Target, the succinyl-CoA synthetase alpha subunit (or possibly one domain of it) from the DPANN group: MTINDSFKTYEFYANADLSKYAGQWVAIVDNKVVAHGKNVKKILKEAEKEAPKAIPFIAKVPLRDILLW

Starting design, an 81-residue minibinder: GKYVVMVLIELANGTQVMDVFSADTRPSSDEILEEAREVVPELTDPDSVTLVLNDDGTIEIVEAPPGGGPRSIFVRIYEEN

The predicted pose of the binder on its target:
């Protein structure tokens, strides 16, 4: 598996204004945040309930700008 | 921090989890596994983990679980200037 397989959802994560979720995990499905919170295990379960047929992208929103390049 | 670390975990069902953190020193495999355990608590035995160095210089950490753990863990480490 390579990071390229995740890039479409990563582009949403990189370009969306997620600052209100700083320090939290977000679950993203179809370019929408469907769950967020500080406990990644809880939001994994919440995303499954909100979008049971979808494969979510889960990401931590950093407190400061971090360049991933 | 002197380093920025990206940990991308693909779970068995295809769910992808990305964590990004900074560190003052280049993280060890143990430190990366500890970070990954927040998402995948089944990563309980550091001796069960296989490290794969990819051709592009990234490090892949793969647990070969009999009971089904993550499909893969990819790690990329960036040095801040």
């Amino acid at each position: 598996m390579t990071i390229n397989d995740s890039f479409k959802t990563y582009e949403f994560y990189a370009n969306a204004d997620l600052s209100k979720y700083a320090g939290q995990w977000v679950a993203i499905v179809d370019n929408k945040v469907v769950a967020h919170g500080k406990n990644v295990k809880k939001i994994l379960k919440e995303a499954e309930k909100e979008a049971p047929k979808a494969i979510p992208f889960i990401a931590k929103v950093p407190l400061r700008d971090i360049l991933l390049w | 921090g002197k380093y920025v670390v990206m940990v991308l975990i693909e779970l068995a069902n295809g769910t992808q989890v990305m964590d990004v953190f900074s560190a003052d020193t280049r993280p060890s495999s143990d430190e990366i596994l500890e970070e990954a355990r927040e998402v995948v608590p089944e990563l309980t035995d550091p001796d069960s983990v296989t490290l794969v160095l990819n051709d592009d210089g990234t490090i892949e950490i793969v647990e070969a679980p009999p009971g089904g753990g993550p499909r893969s863990i990819f790690v990329r480490i960036y040095e801040e200037n």

The site centers on a target strand running from Phe57 to Lys60. Binder strand 2 pairs with it through backbone hydrogen bonds, forming a shared sheet. Around it lie the target's Trp25, a helix carrying Tyr10 and Tyr13, and a tail with Arg64, Ile66, Leu68 and Trp69. Every structure and binding outcome here is computed, not measured.

## Variant 1: V17A, M18G, D19E

All three mutations fall in binder strand 2. Val17 touches the target's Trp25 and Ile58, Asp19 touches Trp25, and Met18 meets Tyr10, Tyr13, Phe57 and Ala59 while its backbone bonds to Ile58 and Lys60.

Set against the parent sequence, here the starting design, this variant is predicted to bind far worse. No reliable complex emerges. Alanine and glycine remove nonpolar surface and favor strands less, which could undo the pairing, though no mutation is isolated.

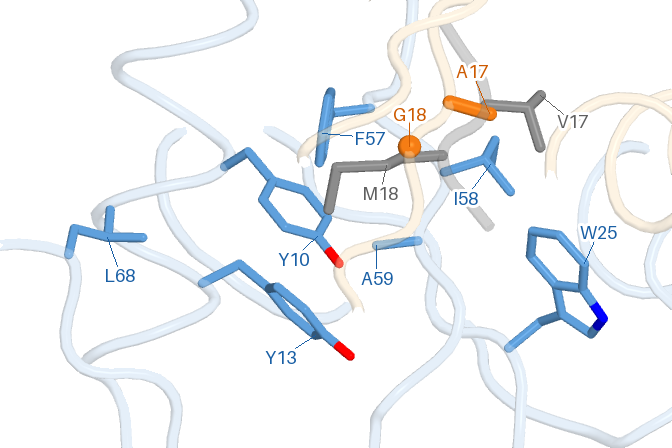
Binder M18G and V17A, with old side chains gray, new ones orange, and target residues, including Tyr10, Trp25 and Phe57, blue. Throughout, dashed lines are the polar contacts of just the one model drawn; the text follows the consensus of the predictions, so the two can differ.

## Variant 2: E10I, V20P, V39M

Binder Glu10 touches the target's Met1, Val20 in strand 2 touches Ile66 and Leu68, and Val39 in the helix touches Val40.

In two words, the prediction is much worse, with no trustworthy placement of the binder. Proline is a plausible culprit, since it cannot donate a backbone hydrogen bond and can distort the middle of a strand.

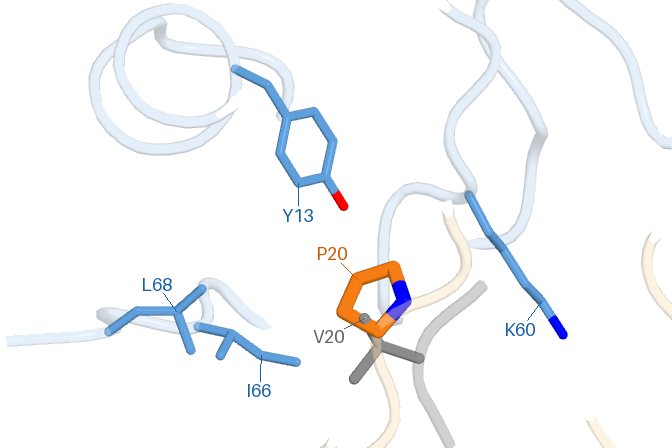
Binder V20P near target Lys60, Ile66 and Leu68.

## Variant 3: M18W, S72D

Binder Met18 lies against the target's Tyr10, Tyr13, Phe57 and Ala59, while Ser72 in strand 5 grazes Met1.

With these mutations, the binder is expected to hold more loosely. Trp18 reaches the target's Ser6 and Phe7 but loses Tyr13, and Asp72 has no lasting contact. Binder Gln16 loses its backbone bond to target Pro56, so the bulky ring may be straining the pairing.

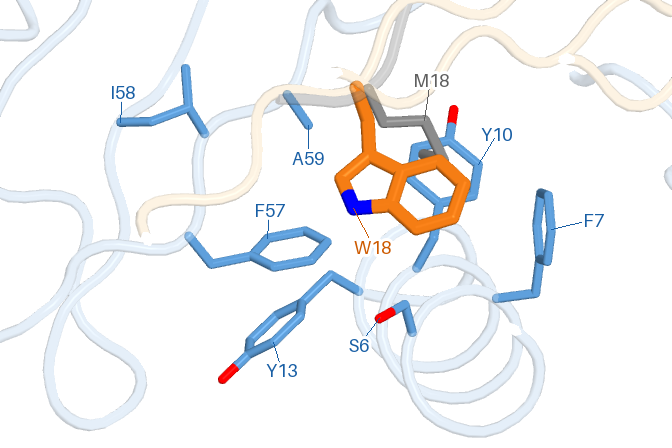
Binder M18W among target Phe7, Tyr10, Tyr13 and Phe57.

## Variant 4: V4Y

Val4, in binder strand 1, rests against the target's Ile66.

The call for V4Y is that predicted binding is flat, so valine stays. Tyrosine only brushes the target's Ile66 and Leu68, suggesting that its extra surface finds little use.

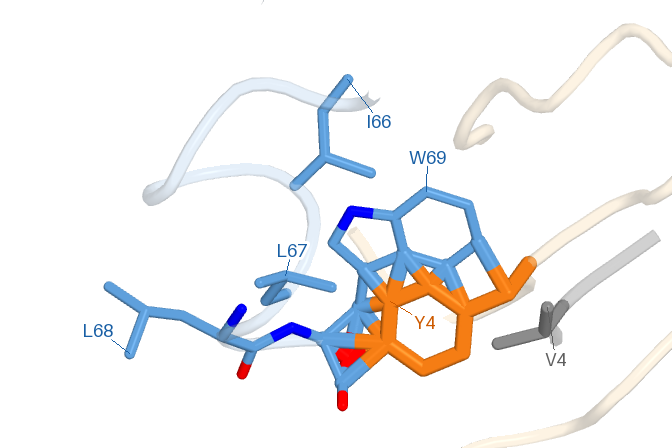
Binder V4Y beside target Ile66, Leu68 and Trp69.

## Variant 5: E10K

This mutation reverses the charge of Glu10, which touches the target's Met1 from binder strand 1.

Computed binding is indistinguishable from that of the parent sequence, which is kept. Lysine makes the same contact, so charge seems to matter little here.

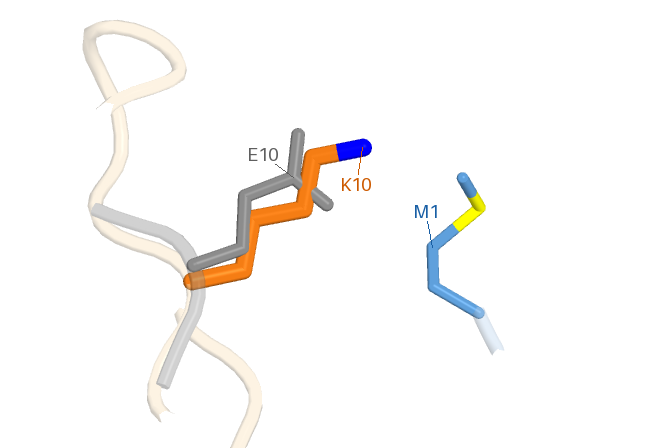
Binder E10K next to target Met1.

## Variant 6: T15H, Q16N

In binder strand 2, Thr15 touches the target's Pro56. Gln16 touches Phe57, hydrogen-bonds to Ser6, and pairs its backbone with Pro56 and Ile58.

The prediction sums up as far worse. Without a credible complex, the cause is uncertain. Replacing beta-branched threonine and introducing asparagine, which often prefers turns, may together unsettle this end of the strand.

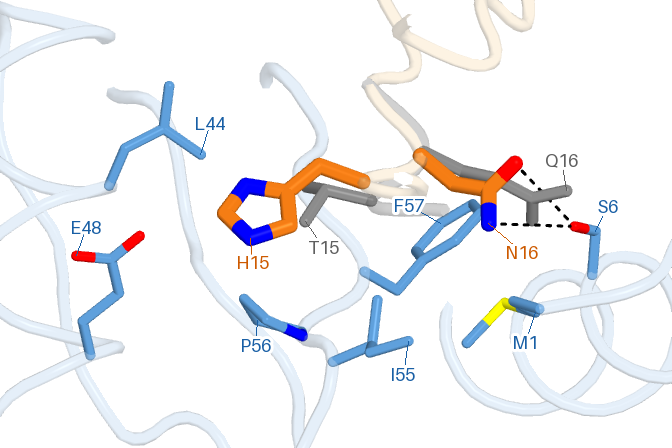
Binder Q16N and T15H near target Ser6, Pro56 and Phe57.

## Variant 7: Q16K, S72R

Binder Gln16 has its bonds to the target's Ser6, Pro56 and Ile58, and Ser72 lightly brushes Met1.

Carrying both mutations, the binder is predicted to bind as before, and neither is kept. Lys16 touches the target's Met1 and Phe57 and retains the Ile58 backbone bond, while Arg72 makes no stable contact. The lost bonds to Ser6 and Pro56 appear dispensable or compensated.

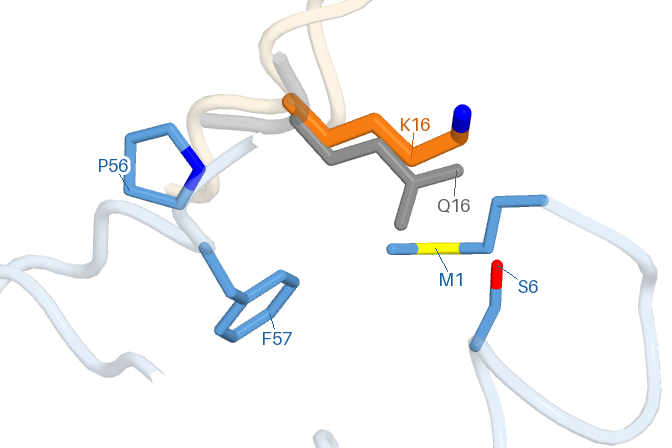
Binder Q16K with target Met1, Ser6, Pro56 and Phe57.

## Variant 8: V7L, M18V, S22E

Binder Val7, in strand 1, has no regular target contact. In strand 2, Met18 reaches the target's Tyr10, Tyr13, Phe57 and Ala59, and Ser22 just grazes Arg64.

Here the call is that predicted binding is up, and this variant becomes the parent sequence. Glu22 forms a salt bridge with target Arg64 and touches Ile66. Val18 gives up the tyrosines but keeps Phe57, Ala59 and both backbone bonds, while Leu7 stays off the interface. The charge pair and valine's preference for strands could both help, but their shares cannot be separated.

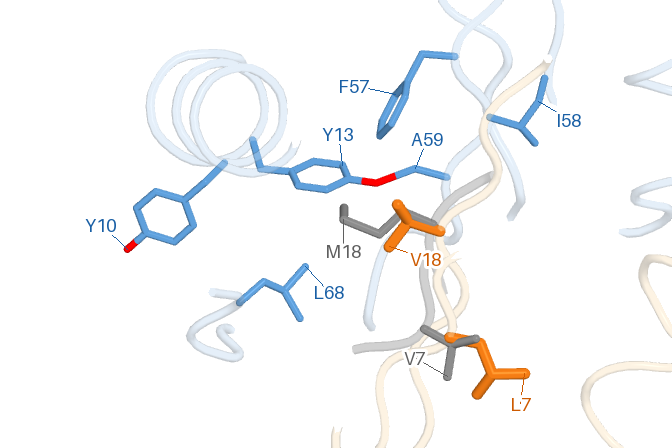
Binder M18V and V7L, with target Tyr10, Tyr13, Phe57 and Ala59.

## Variant 9: D19E

Asp19, in binder strand 2, lies against the target's Trp25. Glutamate is one carbon longer.

Against the parent sequence, modelled binding is inferior. Glu19 keeps Trp25 and reaches target Lys60, but the salt bridge from binder Glu80 to target Arg64 disappears. The longer chain may shift how the binder sits, so even a conservative mutation can be costly.

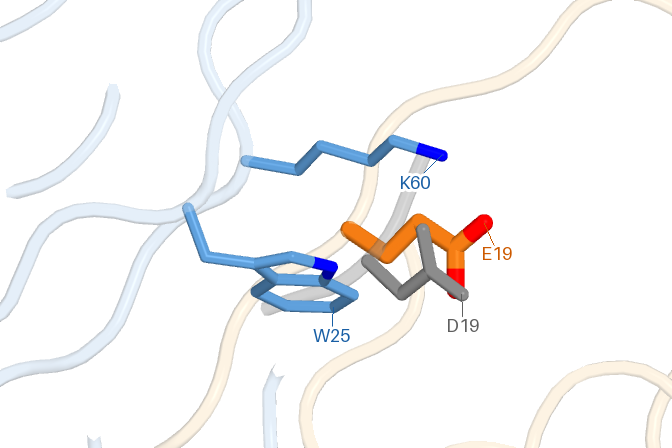
Binder D19E with target Trp25 and Lys60.

## Variant 10: K2R, N54H

Neither Lys2, in a binder loop, nor Asn54, in strand 3, touches the target consistently.

In a word, the prediction is better, and both mutations join the parent sequence. His54 remains off the interface, and Arg2 sits near target Arg64, a like charge that should repel. Elsewhere, binder Met6, Leu8 and Val18 gain contacts with target Phe7, Ser6 and Tyr10, respectively. The mutated residues' own contacts do not explain the gain.

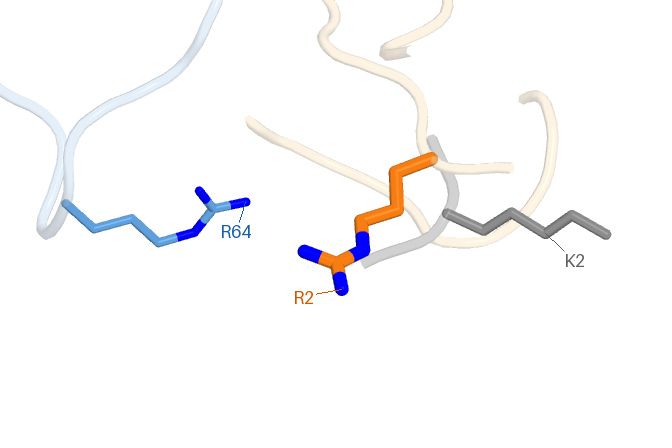
Binder K2R near target Arg64.

## Variant 11: M6E

Met6, in binder strand 1, touches the target's Phe7, Tyr10 and Leu68.

With M6E, the binder is expected to hold about as tightly, and methionine stays. Glu6 hydrogen-bonds to target Tyr10 and touches Trp69, but loses Phe7 and Leu68. The polar gain may simply offset the nonpolar loss.

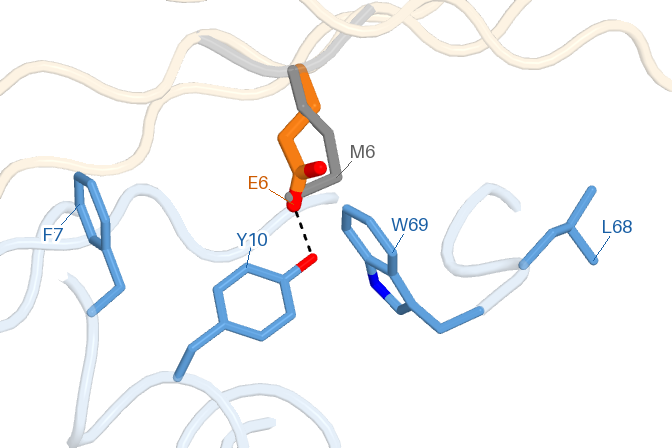
Binder M6E among target Phe7, Tyr10, Leu68 and Trp69.

## Variant 12: L8H

Leu8, also in binder strand 1, touches the target's Ser6 and Phe7.

The computed call is flat, leaving the parent sequence unchanged. His8 only skims Ser6, and binder Met6 also loses target Phe7. These contacts probably contribute little.

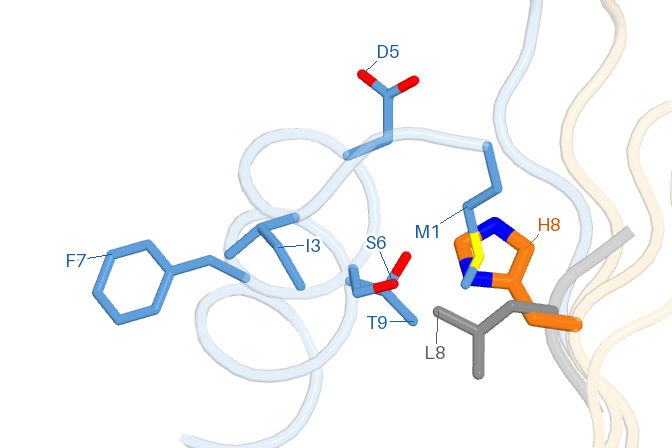
Binder L8H beside target Ser6 and Phe7.

## Variant 13: Q16F, E38Y

Binder Gln16 now touches the target's Met1 and Phe57, with a backbone bond to Ile58. Glu38, in the binder helix, both rests against and hydrogen-bonds to target Trp25.

Predicted binding is inferior to that of the parent sequence. Phe16 keeps glutamine's contacts and adds Ser6, but Tyr38 leaves the interface. Losing the carboxylate that accepts a hydrogen bond from Trp25 is a likely cost, though phenylalanine may share the blame.

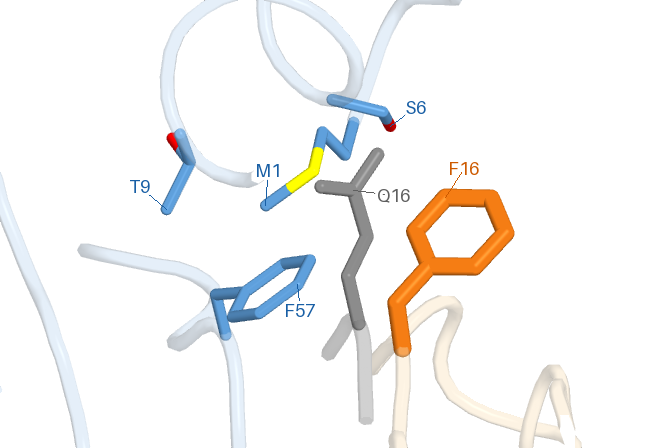
Binder Q16F with target Met1, Ser6 and Phe57.

## Variant 14: V18F, D19E

In the paired binder strand, Val18 touches the target's Tyr10 and Phe57, and Asp19 touches Trp25.

Summed up, the prediction is much worse. Phe18 adds target Phe7 and Ala59, while Glu19 trades Trp25 for Lys60, and binder Gln16 loses target Phe57. D19E is already unfavorable alone, and the ring probably adds crowding. More contacts need not mean a better fit.

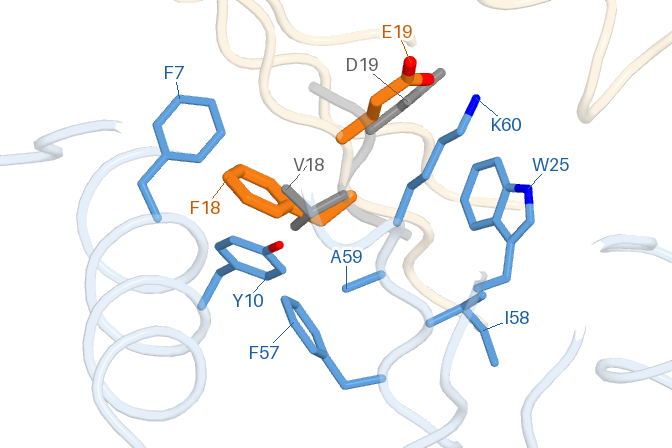
Binder V18F and D19E with target Phe7, Tyr10, Trp25, Phe57 and Lys60.

## Variant 15: Q16P

Gln16, near the start of binder strand 2, touches the target's Met1 and Phe57 and bonds through its backbone to Ile58.

Once Q16P is adopted, the binder is predicted to bind more tightly, giving a new parent sequence. Pro16 preserves all these contacts, since its carbonyl can still accept a hydrogen bond. The earlier backbone bond to target Pro56 is already absent, so lacking an amide hydrogen may cost little. The ring plausibly holds this end of the strand in its bound shape.

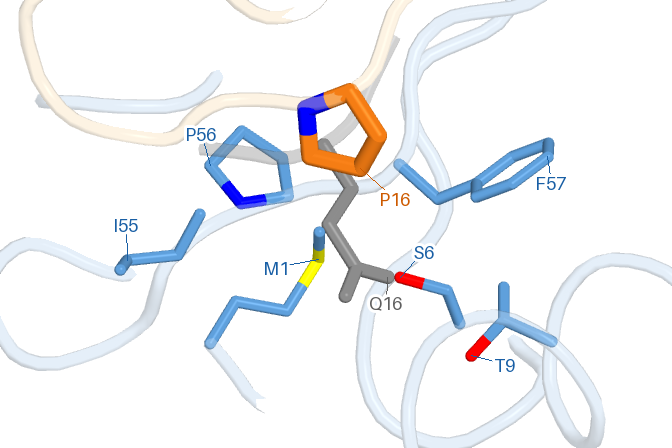
Binder Q16P near target Met1, Pro56 and Phe57.

## Variant 16: R71Y, S72R

Arg71 and Ser72, in binder strand 5, have no persistent target contacts.

The call here is that predicted binding is down. Neither new residue engages the target, yet binder Leu11 loses target Leu44 and binder Val20 loses target Pro62. The effect seems indirect, and the contacts leave its cause unclear.

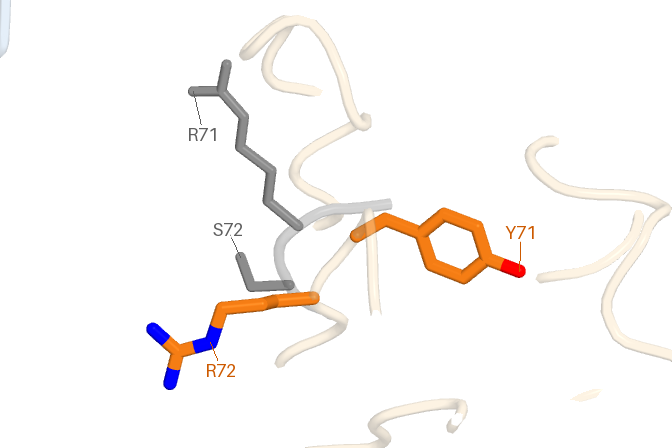
Binder S72R and R71Y, with no target residue close enough to draw.

## Variant 17: V17I, V20L, E80D

Binder Val17 touches the target's Trp25 and Ile58, Val20 touches Lys60 and Pro62, and Glu80, in the terminal loop, forms a salt bridge with Arg64.

Compared with the parent sequence, computed binding is inferior. Ile17 and Asp80 preserve their contacts, while Leu20 exchanges Lys60 for Leu68. Binder Glu38 loses target Trp25, and binder Leu11 loses target Leu44. The larger strand residues may displace the binder, though none is tested alone.

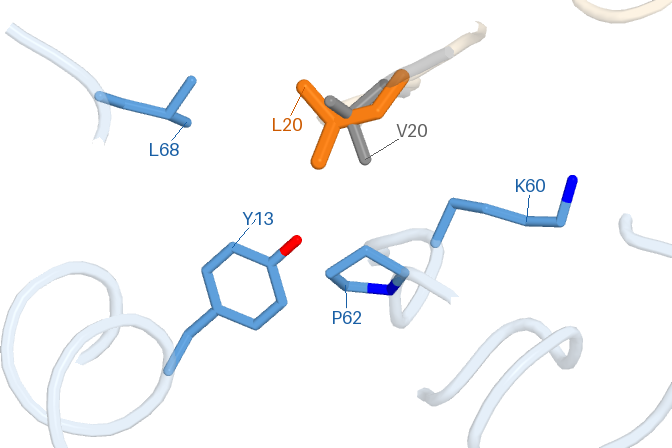
Binder V20L near target Lys60, Pro62 and Leu68.

## Variant 18: M6E

In the present parent sequence, binder Met6 only grazes the target's Tyr10 and Leu68.

In a word, the prediction is neutral, and the mutation is not kept. Glu6 again hydrogen-bonds to target Tyr10. That bond brings no clear gain in either background, perhaps because water competes for it.

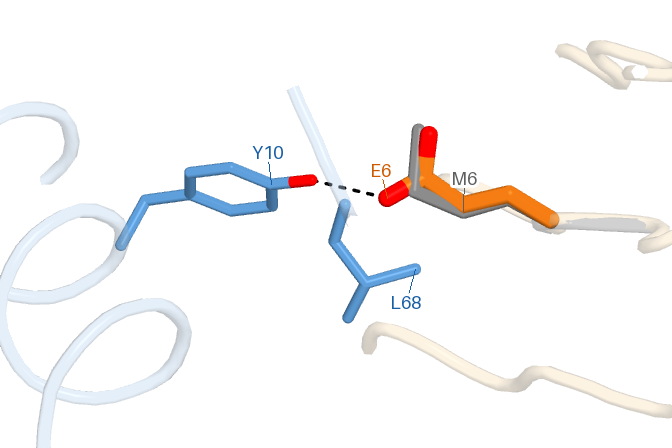
Binder M6E with target Tyr10 and Leu68.

## Variant 19: V18F, E38K

Binder Val18 touches the target's Phe57 and Ala59, and Glu38 hydrogen-bonds to Trp25.

With these mutations, the binder is expected to bind far more loosely. Phe18 reaches target Phe7 and Tyr10, while Lys38, unable to accept a side-chain hydrogen bond, loses Trp25. Binder Pro41 also loses target Lys41. Every variant with an aromatic residue at 18 fares worse, which suggests crowding, although each carries another mutation.

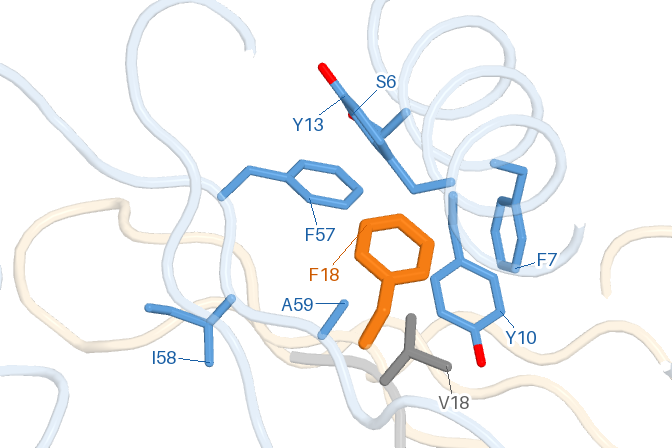
Binder V18F among target Phe7, Tyr10, Phe57 and Ala59.

## What the target asks of a binder

The best design is variant 15, carrying K2R, V7L, Q16P, M18V, S22E and N54H. Its interface is confidently modelled, and it is predicted to bind far better than the starting design.

Final sequence: GRYVVMLLIELANGTPVVDVFEADTRPSSDEILEEAREVVPELTDPDSVTLVLHDDGTIEIVEAPPGGGPRSIFVRIYEEN

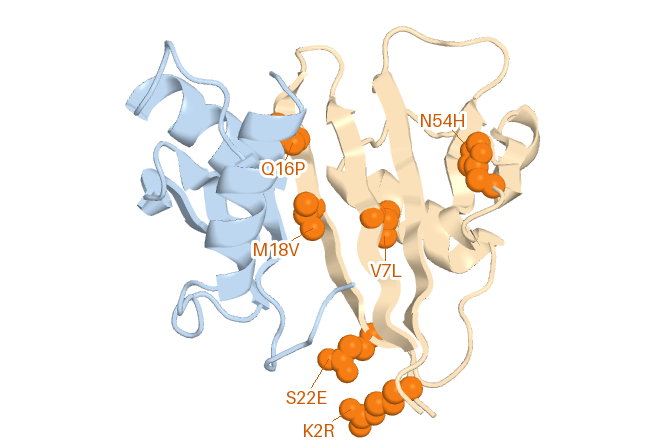
The whole final complex, with the target pale blue, the binder pale orange, and side chains that differ from the start as orange spheres.

The predictions favor a binder strand paired with the target's Ile58 and Lys60 and lined with compact side chains. Proline suits binder position 16, beside target Phe57. Valines suit 17, 18 and 20, facing the target's Trp25 and Ile58, Phe57 and Ala59, and Lys60 and Pro62, respectively. At 19, aspartate is preferred to glutamate.

Around this strand, they favor acidic side chains: binder Glu22 and Glu80 pair with target Arg64, and binder Glu38 hydrogen-bonds to target Trp25. Binder positions 4, 6, 8 and 10 tolerate the single mutations tried, with no clear gain.

The predictions argue against glycine or aromatic rings at binder position 18, proline or leucine at 20, histidine at 15 together with asparagine at 16, and losing the carboxylate at 38. These warnings come from combined mutations, so they are less certain than the isolated results for Q16P and D19E.